# Mutations in a minibinder designed against TusB

The target was protein TusB from Escherichia coli O157:H7.

Target sequence: MLHTLHRSPWLTDFAALLRLLSEGDELLLLQDGVTAAVDGNRYLESLRNAPIKVYALNEDLIARGLTGQISNDIIPIDYTDFVRLTVKHSGQMAW

Starting minibinder sequence: NNNGRLISSKEFIRLMEELLKKLREMKKKGKSRKELEKVVKEYREKIEGQPKFVKIFDLVISQFLQ

A model of the two together, with the target as the first chain:
């Protein structure tokens, strides 16, 4: 399952997101959801402990001026990678 | 007018890469939102027989045009 986070983590049921993550799932941060990638925030610790890779759309990071502030554990991707990532999984779940 | 041919995941990825490149070029040339949407519709028609690809197409393109 590919999970997509579209809103800031404090506006989303982030605990529910973490509980639904299974091995083989991946998380893509989009729009305001890329704020979860900012180094030093409390949501990042929960993501680091999850058994999944976390990506952030680079265009959304640029639009918010965050590119220099993301954790090294978060993988910035472009739209081509976004397409490949969505094709990789059988389904998507939006948050 | 779909001829019933299904495309592979690799072909779909190439189609999407081509579309994204074209949309970027059109934005740089100052093309209108309606002109962009016309091209999107033409590409979407090529995959209307494959619901998984249509869902991915709509997800990616809605984010790109936002």
């Amino acid at each position: 399952m590919l999970h997509t986070l579209h809103r800031s983590p404090w506006l989303t049921d982030f605990a529910a997101l973490l509980r639904l993550l299974s091995e083989g799932d991946e998380l893509l941060l989009l729009q305001d959801g890329v704020t979860a990638a900012v180094d030093g925030n409390r949501y990042l610790e929960s993501l680091r402990n999850a058994p999944i890779k976390v990506y952030a759309l680079n265009e959304d990071l640029i639009a918010r001026g965050l590119t220099g502030q993301i954790s090294n554990d978060i993988i910035p991707i472009d739209y081509t990678d976004f397409v490949r990532l969505t094709v990789k999984h059988s389904g998507q779940m939006a948050w | 007018n779909n001829n019933g041919r299904l495309i592979s995941s690799k072909e779909f990825i190439r189609l999407m890469e081509e579309l994204l490149k074209k949309l970027r070029e059109m934005k740089k040339k100052g093309k209108s939102r309606k002109e962009l949407e016309k091209v999107v519709k033409e590409y979407r028609e090529k995959i209307e027989g494959q619901p998984k690809f249509v869902k991915i197409f709509d997800l990616v393109i809605s984010q790109f045009l936002q």

All structures and binding effects described here were computed predictions rather than measurements.

## Q63L

Binder Q63, in helix 3, lay against target L30, Y79 and F82, with a hydrogen bond to target Q31 and a backbone hydrogen bond to Y79. After Q63L, the predicted affinity was about the same, and the starting design remained the template. Leucine kept the Y79 and F82 contacts, lost L30, and packed against Q31 instead of bonding to it, while binder I13 left target R84. Added nonpolar surface may have offset these losses.

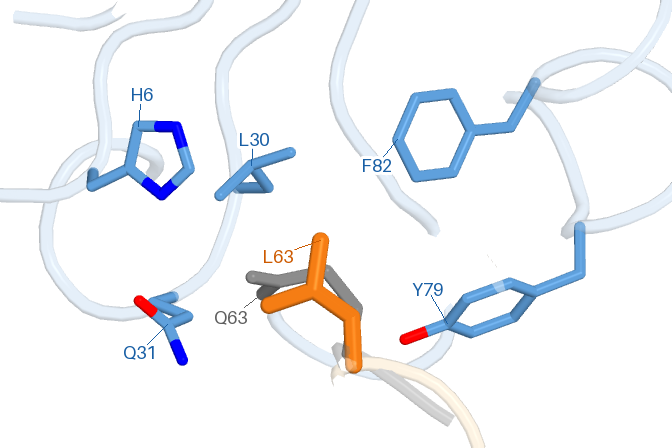
Q63L, with the old side chain in gray, the new one in orange, and target H6, L30, Q31, Y79 and F82 in blue. These views use one predicted model apiece and draw its polar contacts as dashes; the text counts only contacts that most of the models share.

## K52R

Binder K52, in helix 3, formed hydrogen bonds to the backbone of target V87 and H89. Relative to the template, K52R was predicted to be roughly neutral for binding, and it was not kept. Arginine made the same bonds, suggesting that either long, basic donor could serve. Binder Q63 also exchanged its contact with target L30 for a hydrogen bond to target D60.

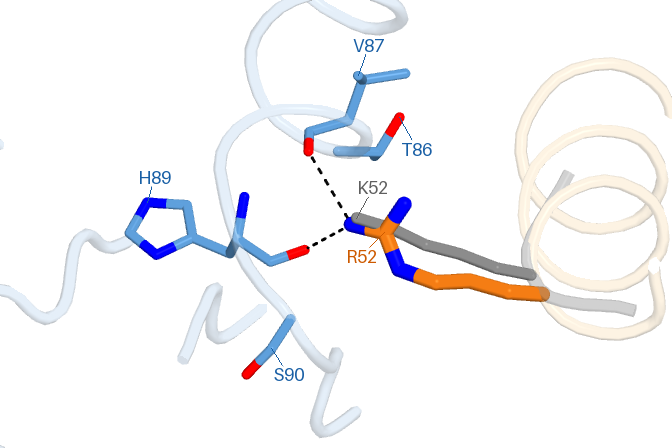
K52R beside target T86, V87, H89 and S90.

## E17D

Binder E17, in helix 1, rested on target T80 and formed a salt bridge with target R84. The E17D mutant was expected to be about as able to bind as the template, which stayed unchanged. The shorter aspartate lost the bridge but added a hydrogen bond to T80, and binder F12 reached target V83. One polar interaction probably compensated for the other.

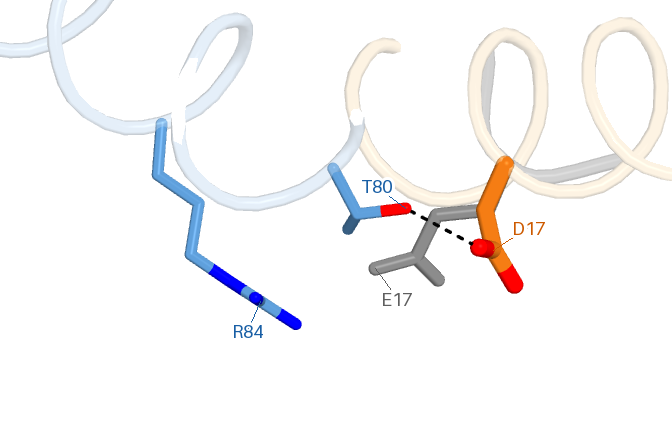
E17D with target T80 and R84.

## L20F

Binder L20, in helix 1, touched target Y79. With L20F, the binder was predicted to bind more avidly, and this mutant became the template. Phenylalanine spanned target Y79 and V83, and binder F12 also met V83. The larger ring likely covered this hydrophobic patch more fully, outweighing the loss of the binder I13 contact with target V87 and the binder E17 salt bridge to target R84.

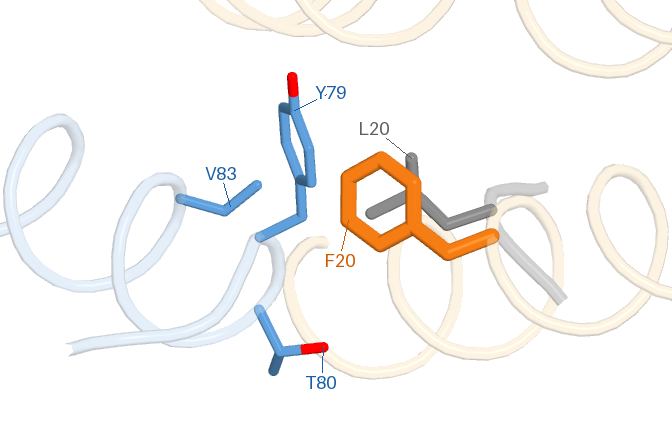
L20F with target Y79, T80 and V83.

## S9I, R24N and V60W

In binder helix 1, S9 grazed target V87 and R24 formed a salt bridge with target E59. In helix 3, V60 sat against target Y79, F82 and V83. After S9I, R24N and V60W, the computed affinity was far lower, and the mutations were dropped.

Binder I9 packed against V87, N24 had no lasting contact, and W60 kept valine's partners while bonding to the Y79 backbone. Despite some gains elsewhere, binder F20 lost target V83, Q63 stopped packing against Y79, and F64 lost its backbone bond to Y79. The bulky tryptophan may have displaced its neighbors, but its effect could not be separated from those of the other mutations.

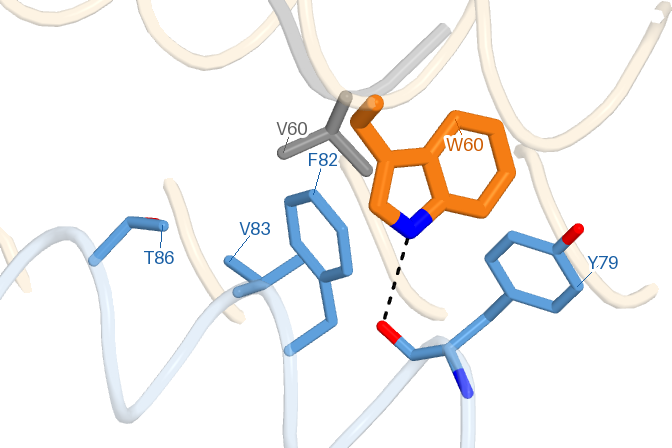
V60W with target Y79, F82, V83 and T86.

## F12L, V60Y and F64Y

Binder F12, in helix 1, contacted target V83 and V87. In helix 3, V60 met target Y79, F82 and V83, while F64 engaged Y79 through packing and a backbone hydrogen bond. Together, F12L, V60Y and F64Y were predicted to be highly detrimental to binding, and the template was retained. The complex could not be modelled reliably, leaving no contacts to interpret. Crowding at binder position 60 was one possible cause, though it was not isolated.

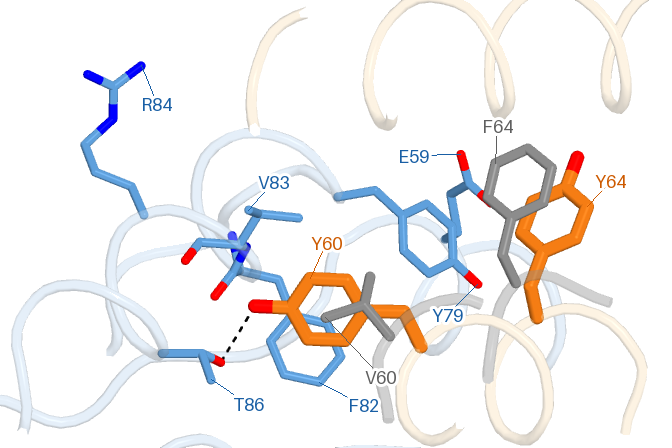
V60Y and F64Y with target residues including E59, Y79, F82 and V83.

## F64I

Binder F64, near the end of helix 3, leaned on target Y79 and shared a backbone hydrogen bond with it. The F64I mutant was expected to be much less able to bind and was set aside. Isoleucine still touched Y79, but without the bond. Binder V60 and Q63 stopped packing against Y79, and R24 lost its bridge to target E59, although binder L59 gained target Q92 and Q63 packed against target Q31. A short, β-branched side chain, less suited to a helix, may have disturbed the fit all around Y79.

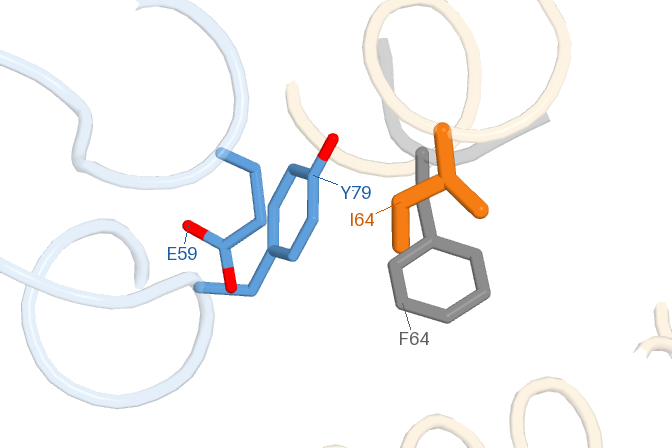
F64I beside target E59 and Y79.

## I13E, M16L and K52Y

In binder helix 1, I13 contacted target R84 and M16 contacted target V83. In this template, K52 of helix 3 only brushed target V87. With I13E, M16L and K52Y, the binder was predicted to bind far less avidly, so none was carried forward. No dependable binding arrangement emerged. A charge at position 13 or a branched side chain at 16 might have disrupted the nonpolar face of helix 1, but neither was tested alone.

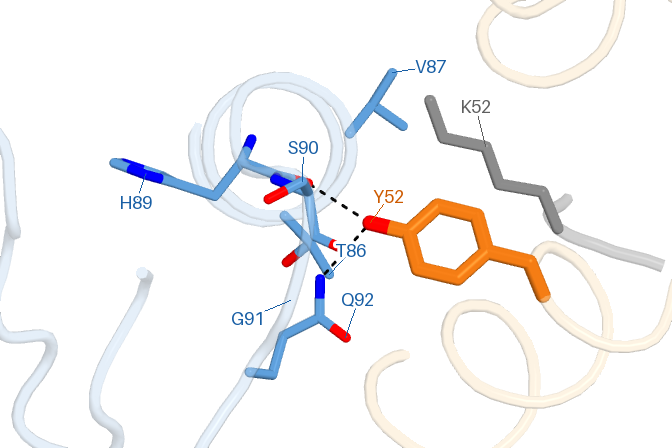
K52Y with target residues including T86, V87, H89 and Q92.

## S9M

Binder S9, early in helix 1, made only marginal contact with target V87. After S9M, the modelled affinity was slightly lower, and the template kept serine. Methionine packed against V87, but binder F12 lost that contact, E17 left target T80, and Q63 stopped packing against target Y79. New contacts joined binder L59 to target Q92 and binder Q63 to target H6. The long side chain may have competed with F12 for the same surface.

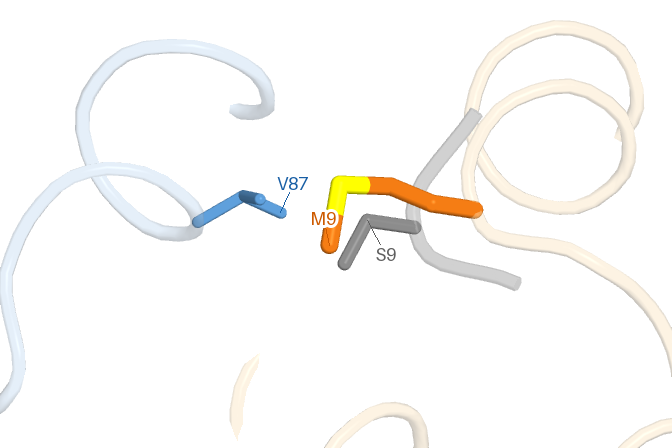
S9M beside target V87.

## I56Y

Binder I56, in helix 3, lay against target T86 and V87. Relative to the template, I56Y was predicted to be strongly detrimental to binding and was not adopted. Tyrosine kept both contacts and added hydrogen bonds to the backbone of target T86 and H89. Target R84 lost binder I13 but regained its bridge with binder E17, and binder L59 met target Q92. These contacts did not explain the decline; possibly the ring was too large for a site that suited isoleucine.

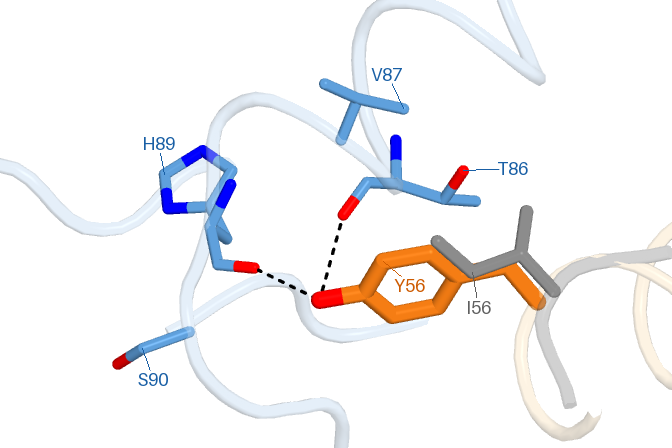
I56Y with target T86, V87, H89 and S90.

## Q63L on the L20F template

Binder Q63 still contacted target L30, Y79 and F82 from helix 3 and donated or accepted a hydrogen bond at target Q31. In this background, the Q63L mutant was expected to be better able to bind, and it became the template. Leucine nestled against target H6, L30, Q31 and F82 and preserved the backbone bond to Y79. Because the same mutation had been about neutral in the starting design, F20 may have shifted the binder enough to seat leucine closer to H6 and L30.

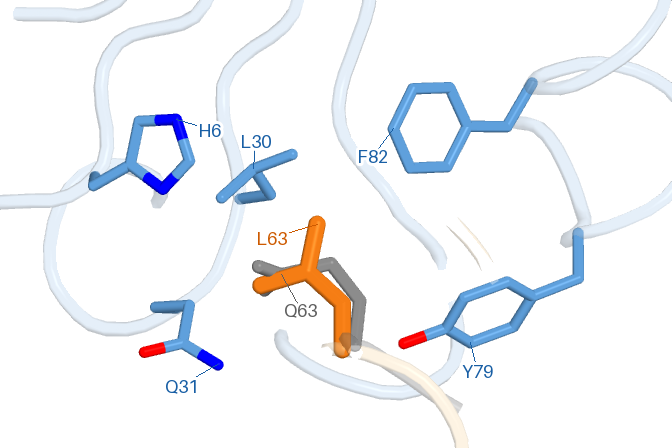
Q63L with target H6, L30, Q31, Y79 and F82.

## S9D, E17D and L59E

In binder helix 1, S9 skimmed target V87 and E17 rested on target T80, while L59 in helix 3 had no persistent target contact. With S9D, E17D and L59E, the binder was predicted to bind slightly more avidly, and all three entered the template.

Binder D9 packed against V87, D17 added a hydrogen bond to T80, and the new binder E59 formed one with target Q92. Binder L63 lost target H6. The added polar bonds plausibly supplied the small gain, although no single mutation could be credited, and E17D alone had been about neutral in the starting design.

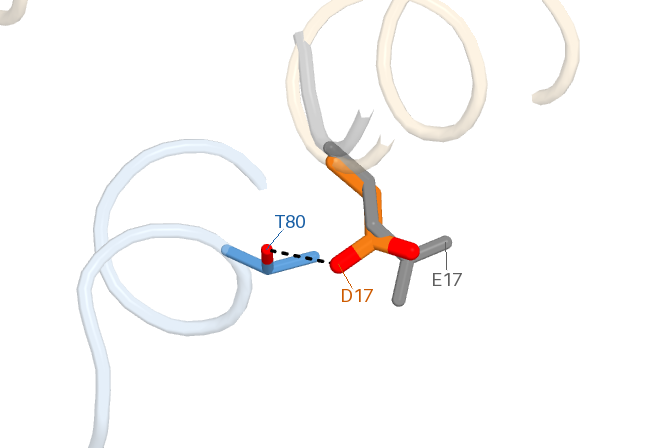
E17D beside target T80.

## F12W, D17N and R24M

Along binder helix 1, F12 contacted target V83 and V87, D17 touched and hydrogen-bonded to target T80, and R24 now just reached target Y79. After F12W, D17N and R24M, the predicted affinity was far lower, and the template stood. The mutant's placement on TusB was too uncertain to assign contacts. Tryptophan may have been too bulky beside V83 and V87, but the other mutations could also have contributed.

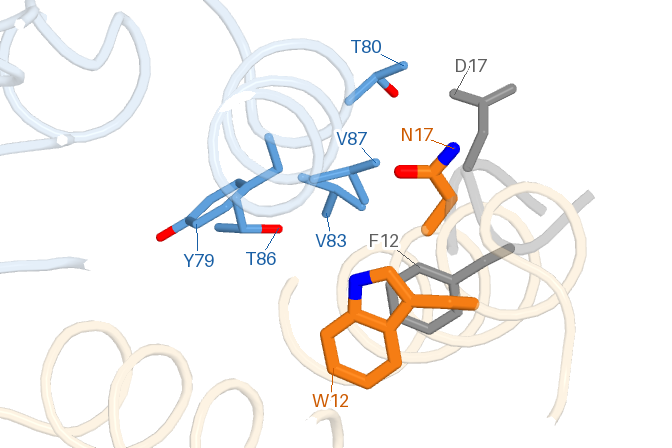
F12W and D17N with target Y79, T80, V83, T86 and V87.

## F64K

In this template, binder F64 of helix 3 packed against target Y79 without a backbone bond. F64K was computed to be about neutral for binding and was not kept. Lysine lay along target Y79 and E59, made a backbone hydrogen bond to Y79, and formed a salt bridge with target E59. Its long, unbranched chain and charge pairing probably made up for the ring in a way that isoleucine could not.

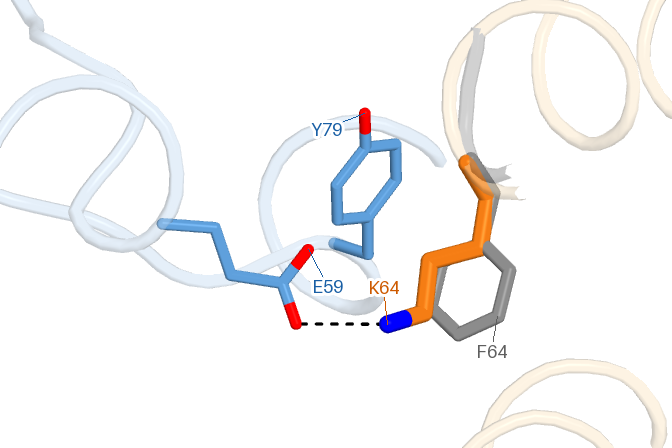
F64K with target E59 and Y79.

## K52Y

Binder K52, in helix 3, made only glancing contact with target V87. The K52Y mutant was expected to be about as able to bind as the template, which kept lysine. Tyrosine formed hydrogen bonds to the backbone of target T86 and H89, binder L63 gained target H6 and L30, and binder Q66 packed against target Q31. These additions brought no clear benefit. The tolerance suggested that the earlier decline with I13E, M16L and K52Y arose from the helix 1 mutations or from the combination.

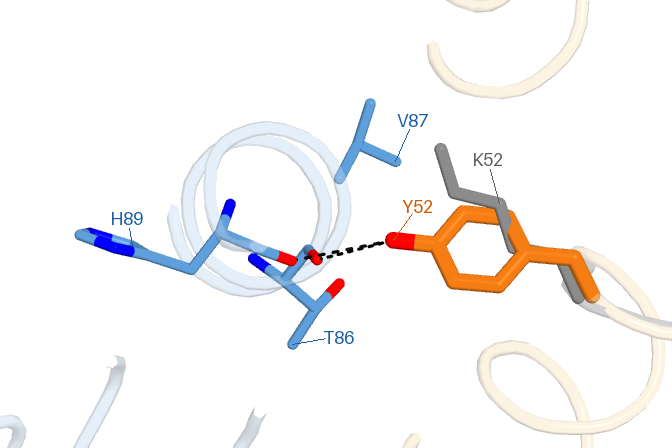
K52Y beside target T86, V87 and H89.

## E11Q, R24D and K29A

In binder helix 1, E11 and K29 had no stable target contacts, and R24 lightly touched target Y79. With E11Q, R24D and K29A, the binder was predicted to bind much as before, and the template was unchanged. Binder Q11 and A29 stayed out of contact, while D24 came near the like charge of target E59. Binder L63 gained packing against target L30 and Y79, whereas I56 lost target V87 and Q66 lost its bond to target Q31. Any repulsion was perhaps weak at the interface edge, or was offset by other changes.

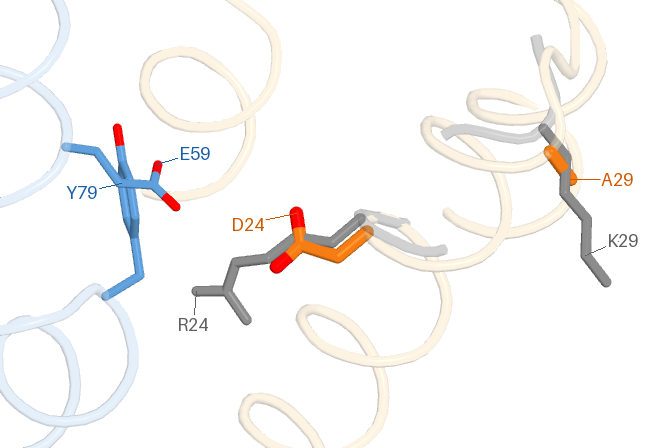
R24D and K29A with target E59 and Y79.

## E18D

Binder E18, in helix 1, made no sustained contact with TusB. After E18D, the predicted affinity was essentially the same, and the mutation was not retained. Aspartate likewise stayed off the target, which probably explained the tolerance. The hydrogen bond from binder E59 to target Q92 disappeared, suggesting that it contributed little by itself.

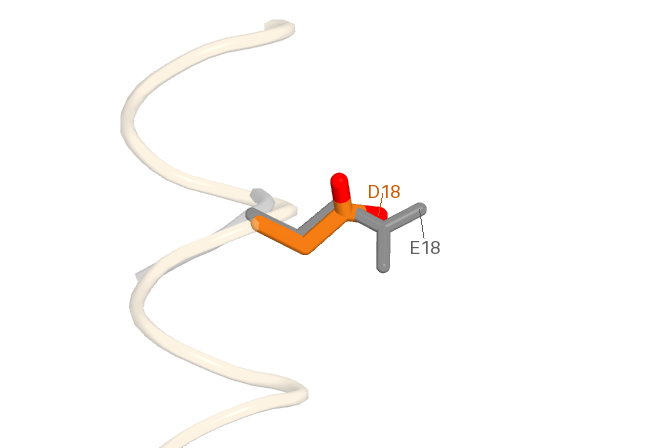
E18D, with no target residue near enough to be drawn.

## Final design and the preferences of TusB

The best design carried S9D, E17D, L20F, L59E and Q63L. It was predicted to bind far better than the starting design, and its interface was modelled with confidence.

Final sequence: NNNGRLISDKEFIRLMDELFKKLREMKKKGKSRKELEKVVKEYREKIEGQPKFVKIFDEVISLFLQ

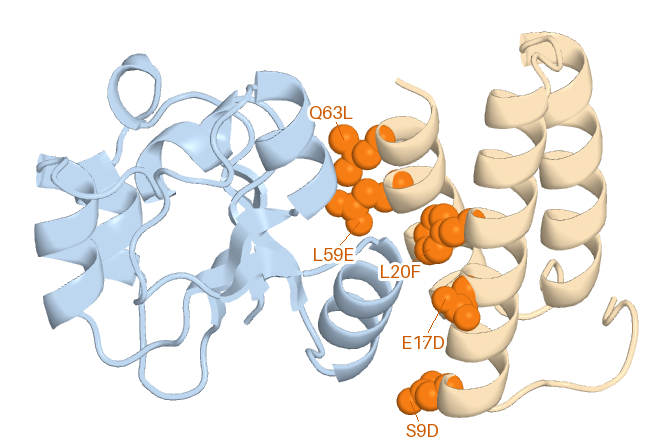
The final complex, with TusB in pale blue, the binder in pale orange, and side chains that differ from the start as orange spheres.

The predictions favored a closely fitted hydrophobic face over target Y79, F82, V83 and V87, formed by binder F12, I13, M16 and F20 in helix 1 and I56, V60, L63 and F64 in helix 3. The clearest preferences were phenylalanine at binder position 20 and, once it was present, leucine at 63. Position 56 favored isoleucine over tyrosine, and position 64 accepted phenylalanine or lysine. At the rim, acidic residues at 9, 17 and 59 helped slightly as a group, with binder D17, E59 and Q66 hydrogen-bonding to target T80, Q92 and Q31, respectively. Binder positions 11, 18, 24, 29 and 52 each tolerated some change.

The predictions disfavored β-branched isoleucine at 64, a large ring at 56 and, mildly, methionine at 9. Large aromatics at 60 and replacements of binder F12, I13 or M16 also appeared risky, although they were tested only in combinations. Overall, predicted binding seemed to depend more on the fit of the nonpolar side chains than on additional hydrogen bonds.